Student: The target is a site-specific integrase from Bacillaceae.

Target sequence: MASYRQRGKKWEYRIRYVDSSCGKTKEISKGGFRTKSEAKLAAGELEKQIYLEKHSLLENREKLIKDWFIEWLEVYGSQVQLRTLKNRKTYVNNQIIPYLGDFKLNQLPRLEYQKFINRLTENYSLGTVKAIHSIFCIAINKAVELEMLTYNKYRNISIKKENDISERKINYLTRDEVTIFMDTAKQCPFYQYIVAITLLRTGMRKGELIALH

Starting binder sequence: SRRIERRRERIFRRFMREEERLLRRLDRLQAELEETGSERVAEQHDEVHFELLQGQVEFFRQMRAVDAQ

The predicted pose of the binder on its target:
């Protein structure tokens, strides 16, 4: 709401508002108006402009991570090789969206992202976790390029699991990695291929794969 | 048998060395990707990740072959 005061024979308005881009309170004042009515008109126009900018920023602040990642895959997915697109869709749909998708795109704290990464390292190989992080960063960097975000605050995240060597276990595989495993195993002698596939599929319950760590 | 366990240990150490090499390569590619935003670097990162998966398949194959002897 604007305030007005007379300074000499001229009028001045003063508007305090919260800057949507940084969250800080800002003040704008302008004087030199001959009448209070002229000051009110000028202040009203500025208040309207601030309101419109605030509503535009609020609309961007409501975009969810899942909505952005789906759009990112649709709009930019044709620009990469088919295998790359398939891998991105797999990790986005099965790891990124289930854990992070309901966060607002501009409101995911770096600490919450670090917790997500740590959770992944408990269940998947470091190579898989690094691949998921790479995909996340590509999509976030695109959001920065499109001015939906100001910067990528998830750069240089820690991806490490320093465990007792005696507890080193066979790495878990995602569904897509199981597919790669099966395609590669088809190059083996027939009976070895069948045994490898049978062990992988019959031993794979979601909880049993996670517990192999 | 001590012979079987020695062979398993050699296969395991070889796999660990290759995995560590490829993980370091992933880290270098990730840093380059964060610096440049290059899709070509992102595809190279995917290729190294695929090589890691192939190494895991070969590791399982070798370990099972030792256990069958």
């Amino acid at each position: 709401m604007a305030s007005y005061r007379q300074r000499g024979k001229k009028w001045e308005y003063r508007i305090r508002y919260v800057d949507s881009s940084c969250g800080k309170t800002k003040e704008i004042s302008k004087g030199g108006f001959r009448t209070k009515s002229e000051a009110k008109l000028a202040a009203g126009e500025l208040e309207k402009q601030i309101y419109l900018e605030k509503h535009s920023l609020l609309e961007n602040r409501e975009k969810l991570i899942k909505d952005w990642f789906i759009e990112w895959l649709e709009v930019y997915g044709s620009q990469v090789q088919l295998r790359t697109l398939k891998n991105r869709k797999t990790y986005v749909n099965n790891q990124i969206i289930p854990y992070l998708g309901d966060f607002k795109l501009n409101q995911l704290p770096r600490l919450e992202y670090q917790k997500f990464i740590n959770r992944l390292t408990e269940n998947y190989s470091l190579g898989t976790v690094k691949a998921i992080h790479s995909i996340f960063c590509i999509a976030i960097n695109k959001a920065v390029e499109l001015e939906m975000l100001t910067y990528n605050k998830y750069r240089n995240i820690s991806i490490k699991k320093e465990n007792d060597i005696s507890e080193r276990k066979i790495n878990y595989l995602t569904r897509d990695e199981v597919t790669i495993f099966m395609d590669t195993a088809k190059q083996c002698p027939f009976y070895q291929y069948i045994v490898a596939i049978t062990l992988l599929r019959t031993g794979m319950r979601k909880g049993e794969l996670i517990a192999l760590h | 048998s001590r012979r079987i366990e020695r062979r398993r240990e050699r296969i395991f150490r070889r796999f660990m060395r290759e995995e560590e090499r490829l993980l370091r390569r992933l880290d270098r590619l990730q840093a380059e990707l964060e610096e440049t935003g290059s899709e070509r670097v992102a595809e190279q990162h995917d290729e190294v990740h695929f090589e890691l998966l192939q190494g895991q398949v070969e590791f399982f194959r070798q370990m099972r072959a030792v256990d069958a002897q």

Tutor: All structures and binding outcomes here are computed predictions, and none has been measured.

Student: Could D27L give the binder a tighter hold on the target?

Tutor: No, the predicted hold is far looser. Binder Asp27, on helix 1, forms a salt bridge with target Lys130. Leucine has no charge to offer that lysine, which probably explains the loss, although the variant cannot be placed reliably enough to show its contacts. The starting design remains the incumbent, the best so far.

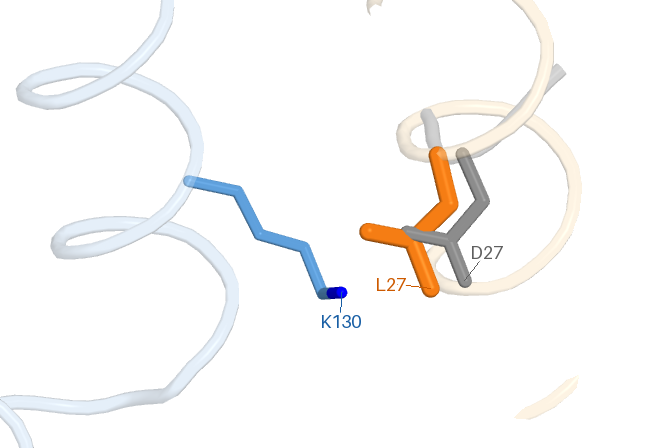
D27L is overlaid on the earlier pose near target Lys130, with the old side chain gray, the new one orange and the target residue blue. Each close-up shows one of several predicted models, with close polar atoms joined by dashes; the text follows the consensus of the predictions, so the two can differ.

Student: Is binding lower or higher after A42R?

Tutor: Much lower, by prediction. Binder Ala42, on helix 2, rests against target Ile138. No dependable arrangement emerges with arginine, but a long, charged side chain plausibly fits poorly where a methyl group meets a hydrophobic surface. Alanine stays.

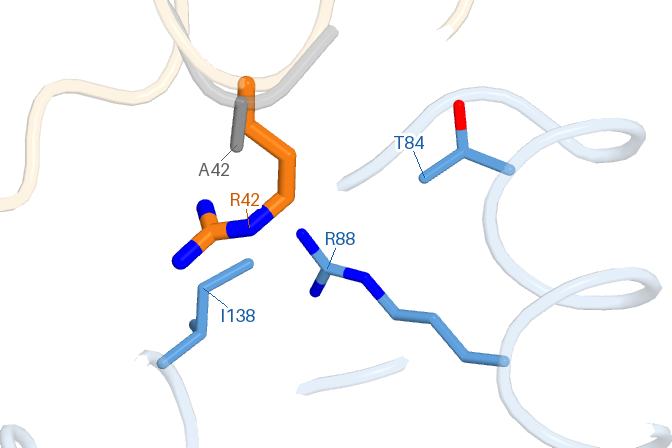
A42R is overlaid on the earlier pose beside target Thr84, Arg88 and Ile138.

Student: Verdict on H49K?

Tutor: Strongly detrimental to predicted binding, so it is dropped. Binder His49, on helix 2, nestles against target Tyr91, Gly127, Thr128 and Ala131. Where lysine would sit is uncertain. A flexible, positively charged chain may be a poor substitute for a compact ring among these uncharged residues.

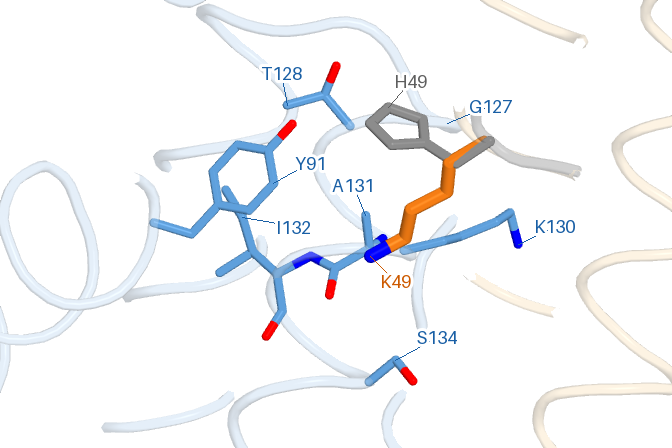
H49K is overlaid on the earlier pose among target residues including Tyr91, Gly127, Thr128 and Ala131.

Student: Is the H45V/H49K variant predicted to bind more strongly?

Tutor: No, it is predicted to bind far more weakly. Binder His45 lies against target Ser134, one helical turn from binder His49 and its site by target Tyr91. The new contacts are unresolved. Since H49K is damaging alone, this round says little about valine, except that it offers no rescue. Both histidines stay.

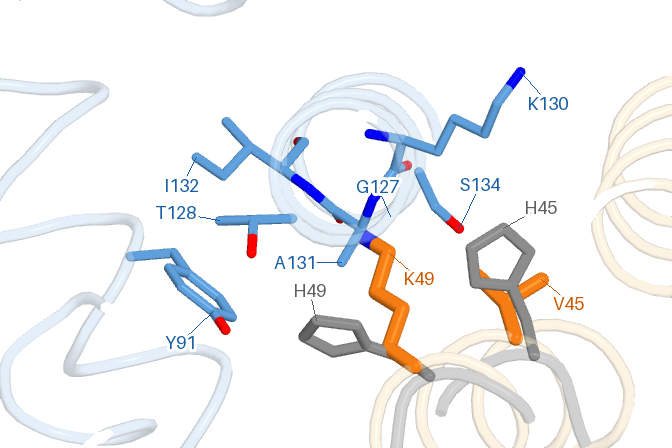
H45V/H49K is overlaid on the earlier pose near target Tyr91, Thr128, Ala131 and Ser134.

Student: Is E34N/Q54N bad news for binding?

Tutor: Yes, very bad news in the prediction. Binder Glu34, on helix 1, leans on target Arg155, while binder Gln54, on helix 2, has no consistent partner. Both side chains shorten, and position 34 loses its charge. With no trustworthy placement and no separate trial of either change, the blame cannot be assigned. Neither is kept.

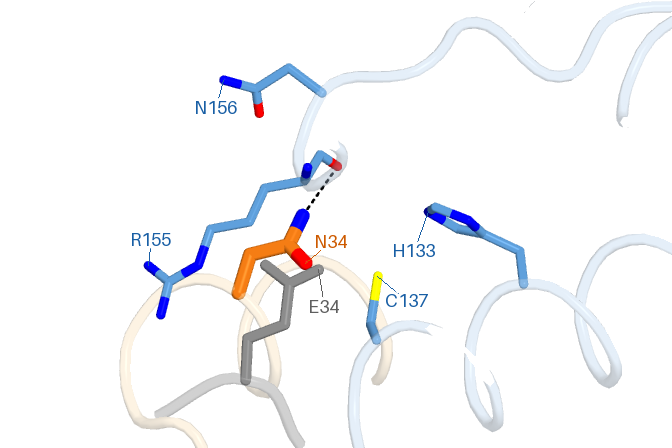
E34N is shown with target His133, Cys137, Arg155 and Asn156.

Student: Does F50L make this a weaker binder?

Tutor: Yes, it is expected to be far weaker. Binder Phe50, on helix 2, only grazes target Arg83 and Ile180, and the leucine variant has no clear binding position. Such light contacts do not explain so large a loss. The starting design is still the incumbent.

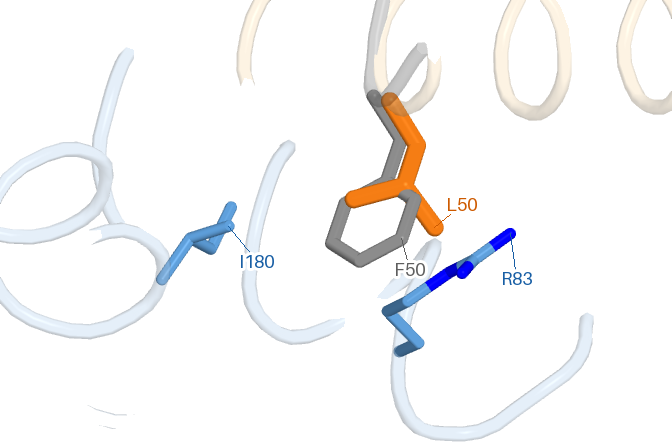
F50L is overlaid on the earlier pose beside target Arg83 and Ile180.

Student: Could Q30H give the binder a tighter hold?

Tutor: Yes, a far tighter predicted hold. Binder Gln30, on helix 1, touches and hydrogen-bonds to target Ser134. Histidine preserves both interactions and also reaches target Cys137, suggesting that its ring adds packing while still satisfying the hydroxyl.

Elsewhere, binder Met16 and Leu26 gain contact with target Asn163 and Gly127, respectively, and binder Glu34 hydrogen-bonds to target Asn141, though binder His45 leaves target Ser134. The Q30H variant becomes the incumbent.

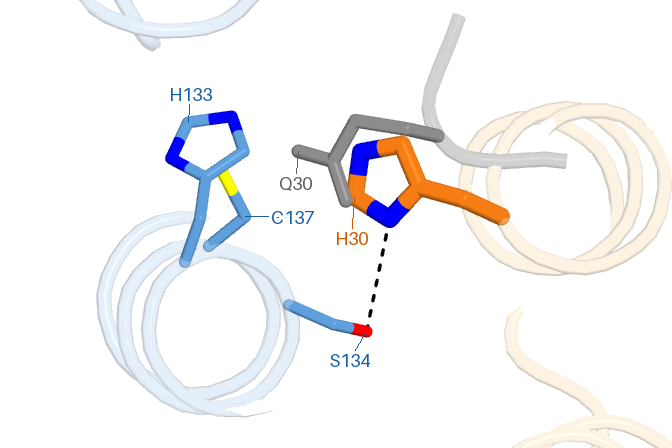
Q30H is shown with target His133, Ser134 and Cys137.

Student: Is binding lower or higher after adding H49Q?

Tutor: Predicted binding is much lower. In the incumbent, binder His49 fits against target Tyr91, Gly127, Thr128 and Ala131 and hydrogen-bonds to that threonine. Glutamine bonds to the tyrosine instead and retains packing only with the alanine. Binder Phe50 also loses target Ala185, and binder Val57 loses target Leu200. Taken with H49K, this suggests that polarity alone cannot replace the ring's shape. Histidine stays.

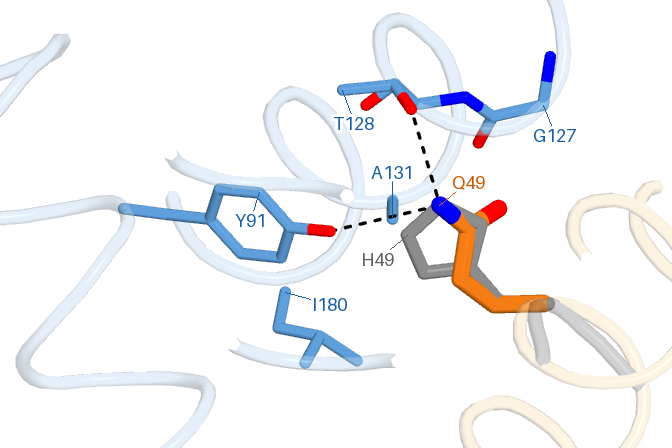
H49Q is shown with target Tyr91, Gly127, Thr128, Ala131 and Ile180.

Student: Verdict on L53V?

Tutor: Highly detrimental, as modelled. Binder Leu53, on helix 2, lies against target Glu177, Ile180 and Phe181. Valine is also hydrophobic, but it is shorter and less favorable in a helix. Either could matter, and the variant's placement is too uncertain to tell. Leucine stays.

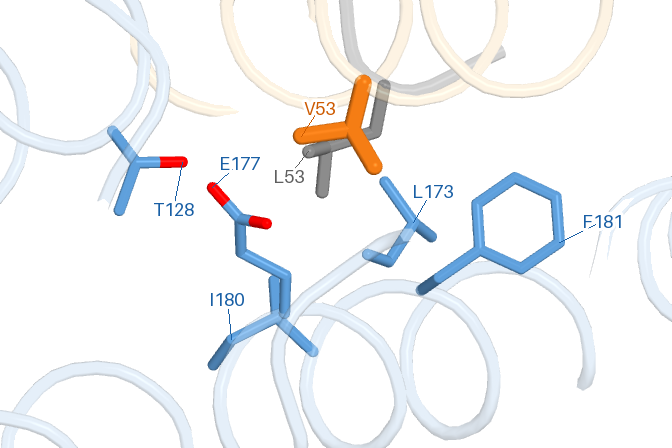
L53V is overlaid on the earlier pose near target Glu177, Ile180 and Phe181.

Student: Is the V57R variant predicted to bind more strongly?

Tutor: No, the prediction is for far weaker binding. Binder Val57, on helix 2, sits in a hydrophobic patch of target Leu173, Phe181, Leu199 and Leu200. Arginine finds no lasting contact and the binder shifts, probably because the patch cannot accommodate its bulk and charge.

Binder Glu9 gains a salt bridge to target Arg175, but binder Arg8 approaches the like-charged target Lys186, and binder Met16 loses target Asn163. The incumbent stands.

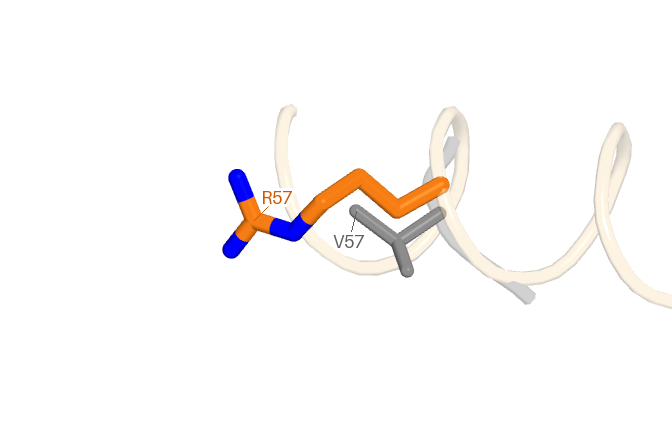
V57R is shown with the old binder overlaid on the new pose and no target residue near enough to draw.

Student: Is E34L/D46T bad news for binding?

Tutor: No, it's good news: predicted binding improves. Binder Glu34 hydrogen-bonds to target Asn141. Leucine keeps a link to that residue through a backbone hydrogen bond and settles against target Cys137, Ile138 and Arg155. On helix 2, binder Thr46 preserves the aspartate's hydrogen bond to target Thr84 and adds contact with target Arg83.

Binder Glu43 also switches its hydrogen bond from target Gln81 to Thr84. Both changes seem to add packing while retaining polar links, but neither can take the credit alone. They join Q30H in the new incumbent.

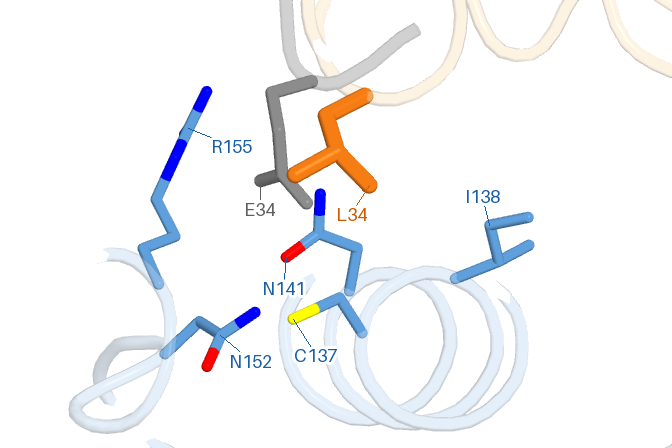
E34L is shown with target Cys137, Ile138, Asn141, Asn152 and Arg155.

Student: Does H45I make this a weaker binder?

Tutor: Yes, weaker in the prediction. Binder His45 now rests on target Ala131, whereas isoleucine merely brushes target Ser134. The salt bridge from binder Glu43 to target Arg83 also disappears. The branched side chain may fit less well than the flat ring, and gains such as binder Phe12 meeting target Arg168 apparently do not compensate. Histidine stays.

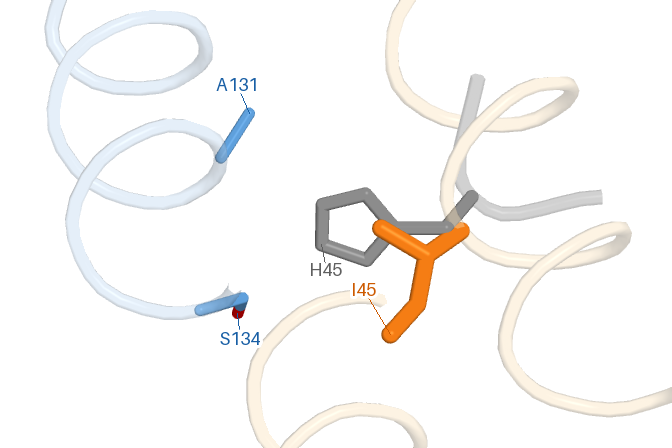
H45I is shown with target Ala131 and Ser134.

Student: Could L53V/E58D give the binder a tighter hold?

Tutor: No, the computed hold is far looser. On helix 2, binder Leu53 contacts target Glu177 and Ile180, and binder Glu58 skims target Leu199. Neither replacement maintains a contact. The binder shifts, breaking the links from its Glu43 to target Arg83 and from its His49 to target Thr128. The earlier L53V round makes valine the likely cause, though aspartate may contribute. Neither is kept.

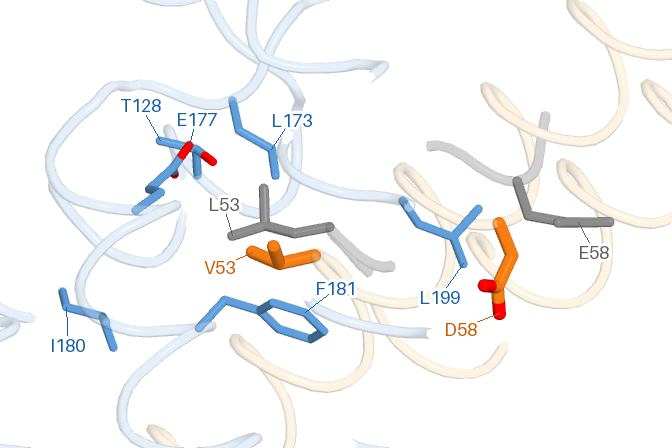
L53V/E58D is shown with target residues including Glu177, Ile180, Phe181 and Leu199.

Student: Verdict on E35N/E58V?

Tutor: Neutral for predicted binding. Binder Glu35, on helix 1, has no regular partner, and asparagine only just reaches target Arg155. Binder Val58 meets target Leu199 more fully than glutamate does, a reasonable hydrophobic pairing, while binder Val57 loses target Gly203. These differences bring no clear advantage, so the incumbent stands.

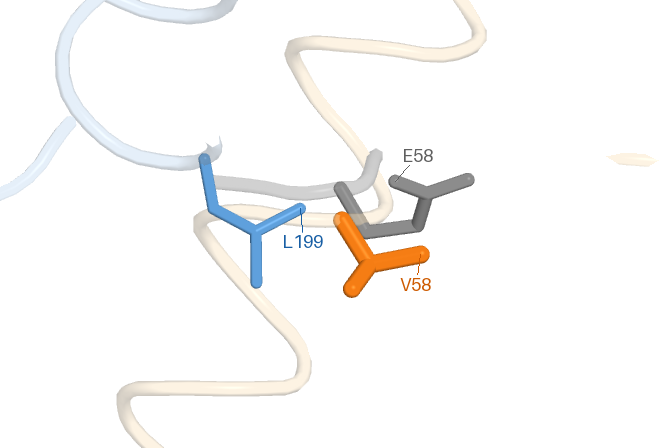
E58V is shown with target Leu199.

Student: Is the F60I variant predicted to bind more strongly?

Tutor: No, its predicted binding is comparable. Binder Phe60, on helix 2, covers the target loop residues Asn171, Tyr172 and Leu173. Isoleucine loses the leucine, while binder Phe12, Phe15 and Gln56 gain contact with target Ile170, perhaps offsetting that. A smaller hydrophobic side chain seems tolerated, but the change is not carried forward.

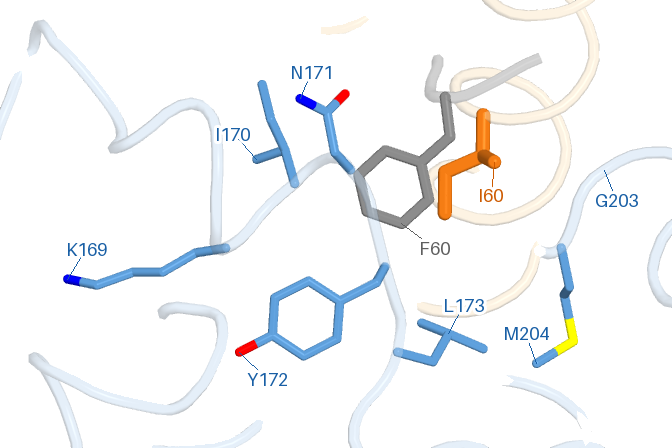
F60I is shown with target residues including Ile170, Asn171, Tyr172 and Leu173.

Student: Is Q54M bad news for binding?

Tutor: No, neither good nor bad, as predicted. In the incumbent, binder Gln54 touches target Phe181 and Leu199, and methionine keeps only the phenylalanine. A more hydrophobic side chain evidently need not help, even beside hydrophobic partners. Glutamine stays.

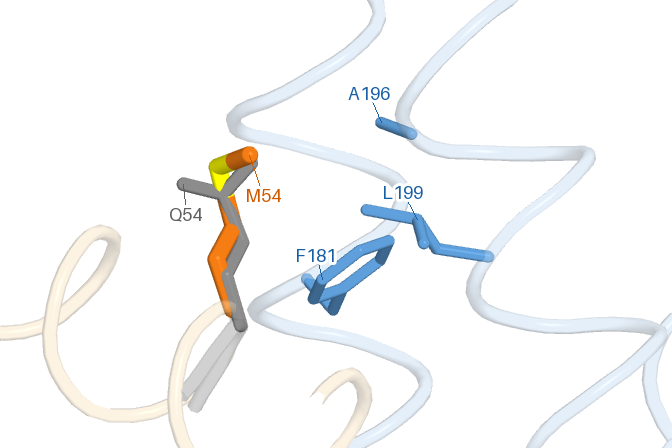
Q54M is shown with target Phe181, Ala196 and Leu199.

Student: Which design is best overall?

Tutor: The one carrying Q30H/E34L/D46T. It is predicted to bind far better than the start, and its interface is modelled with confidence.

Its sequence is: SRRIERRRERIFRRFMREEERLLRRLDRLHAELLETGSERVAEQHTEVHFELLQGQVEFFRQMRAVDAQ

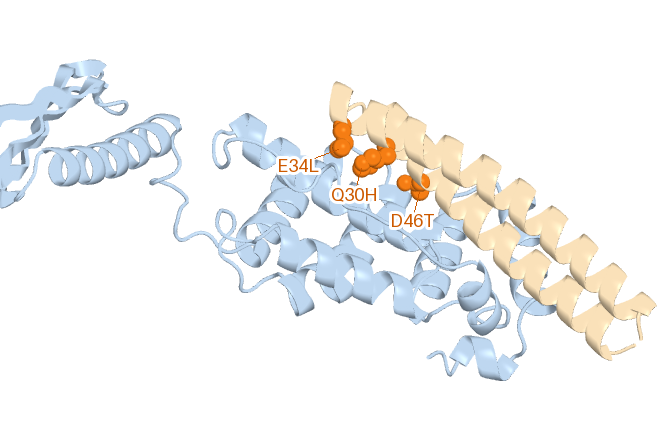
The whole final complex is shown with the target pale blue, the binder pale orange and the Q30H/E34L/D46T side chains as orange spheres.

Student: What does this target want from a binder?

Tutor: The predictions favor close packing that preserves polar links. On binder helix 1, that means Asp27 opposite target Lys130, and His30 against target Ser134 and Cys137. Binder Leu34, by target Ile138, and Thr46 on helix 2, by target Thr84, are favored as a pair.

Elsewhere on binder helix 2, they favor a small Ala42, histidine rings at 45 and 49 near target Ala131, and hydrophobic Phe50, Leu53 and Val57 facing the target surface around Ile180, Phe181, Leu199 and Leu200. Binder positions 35, 54, 58 and 60 each tolerate at least one substitution.

They argue against removing the binder's negative charge at 27, putting arginine at 42 or 57, shrinking the side chains at 50 or 53, and replacing histidine with isoleucine at 45 or with lysine or glutamine at 49.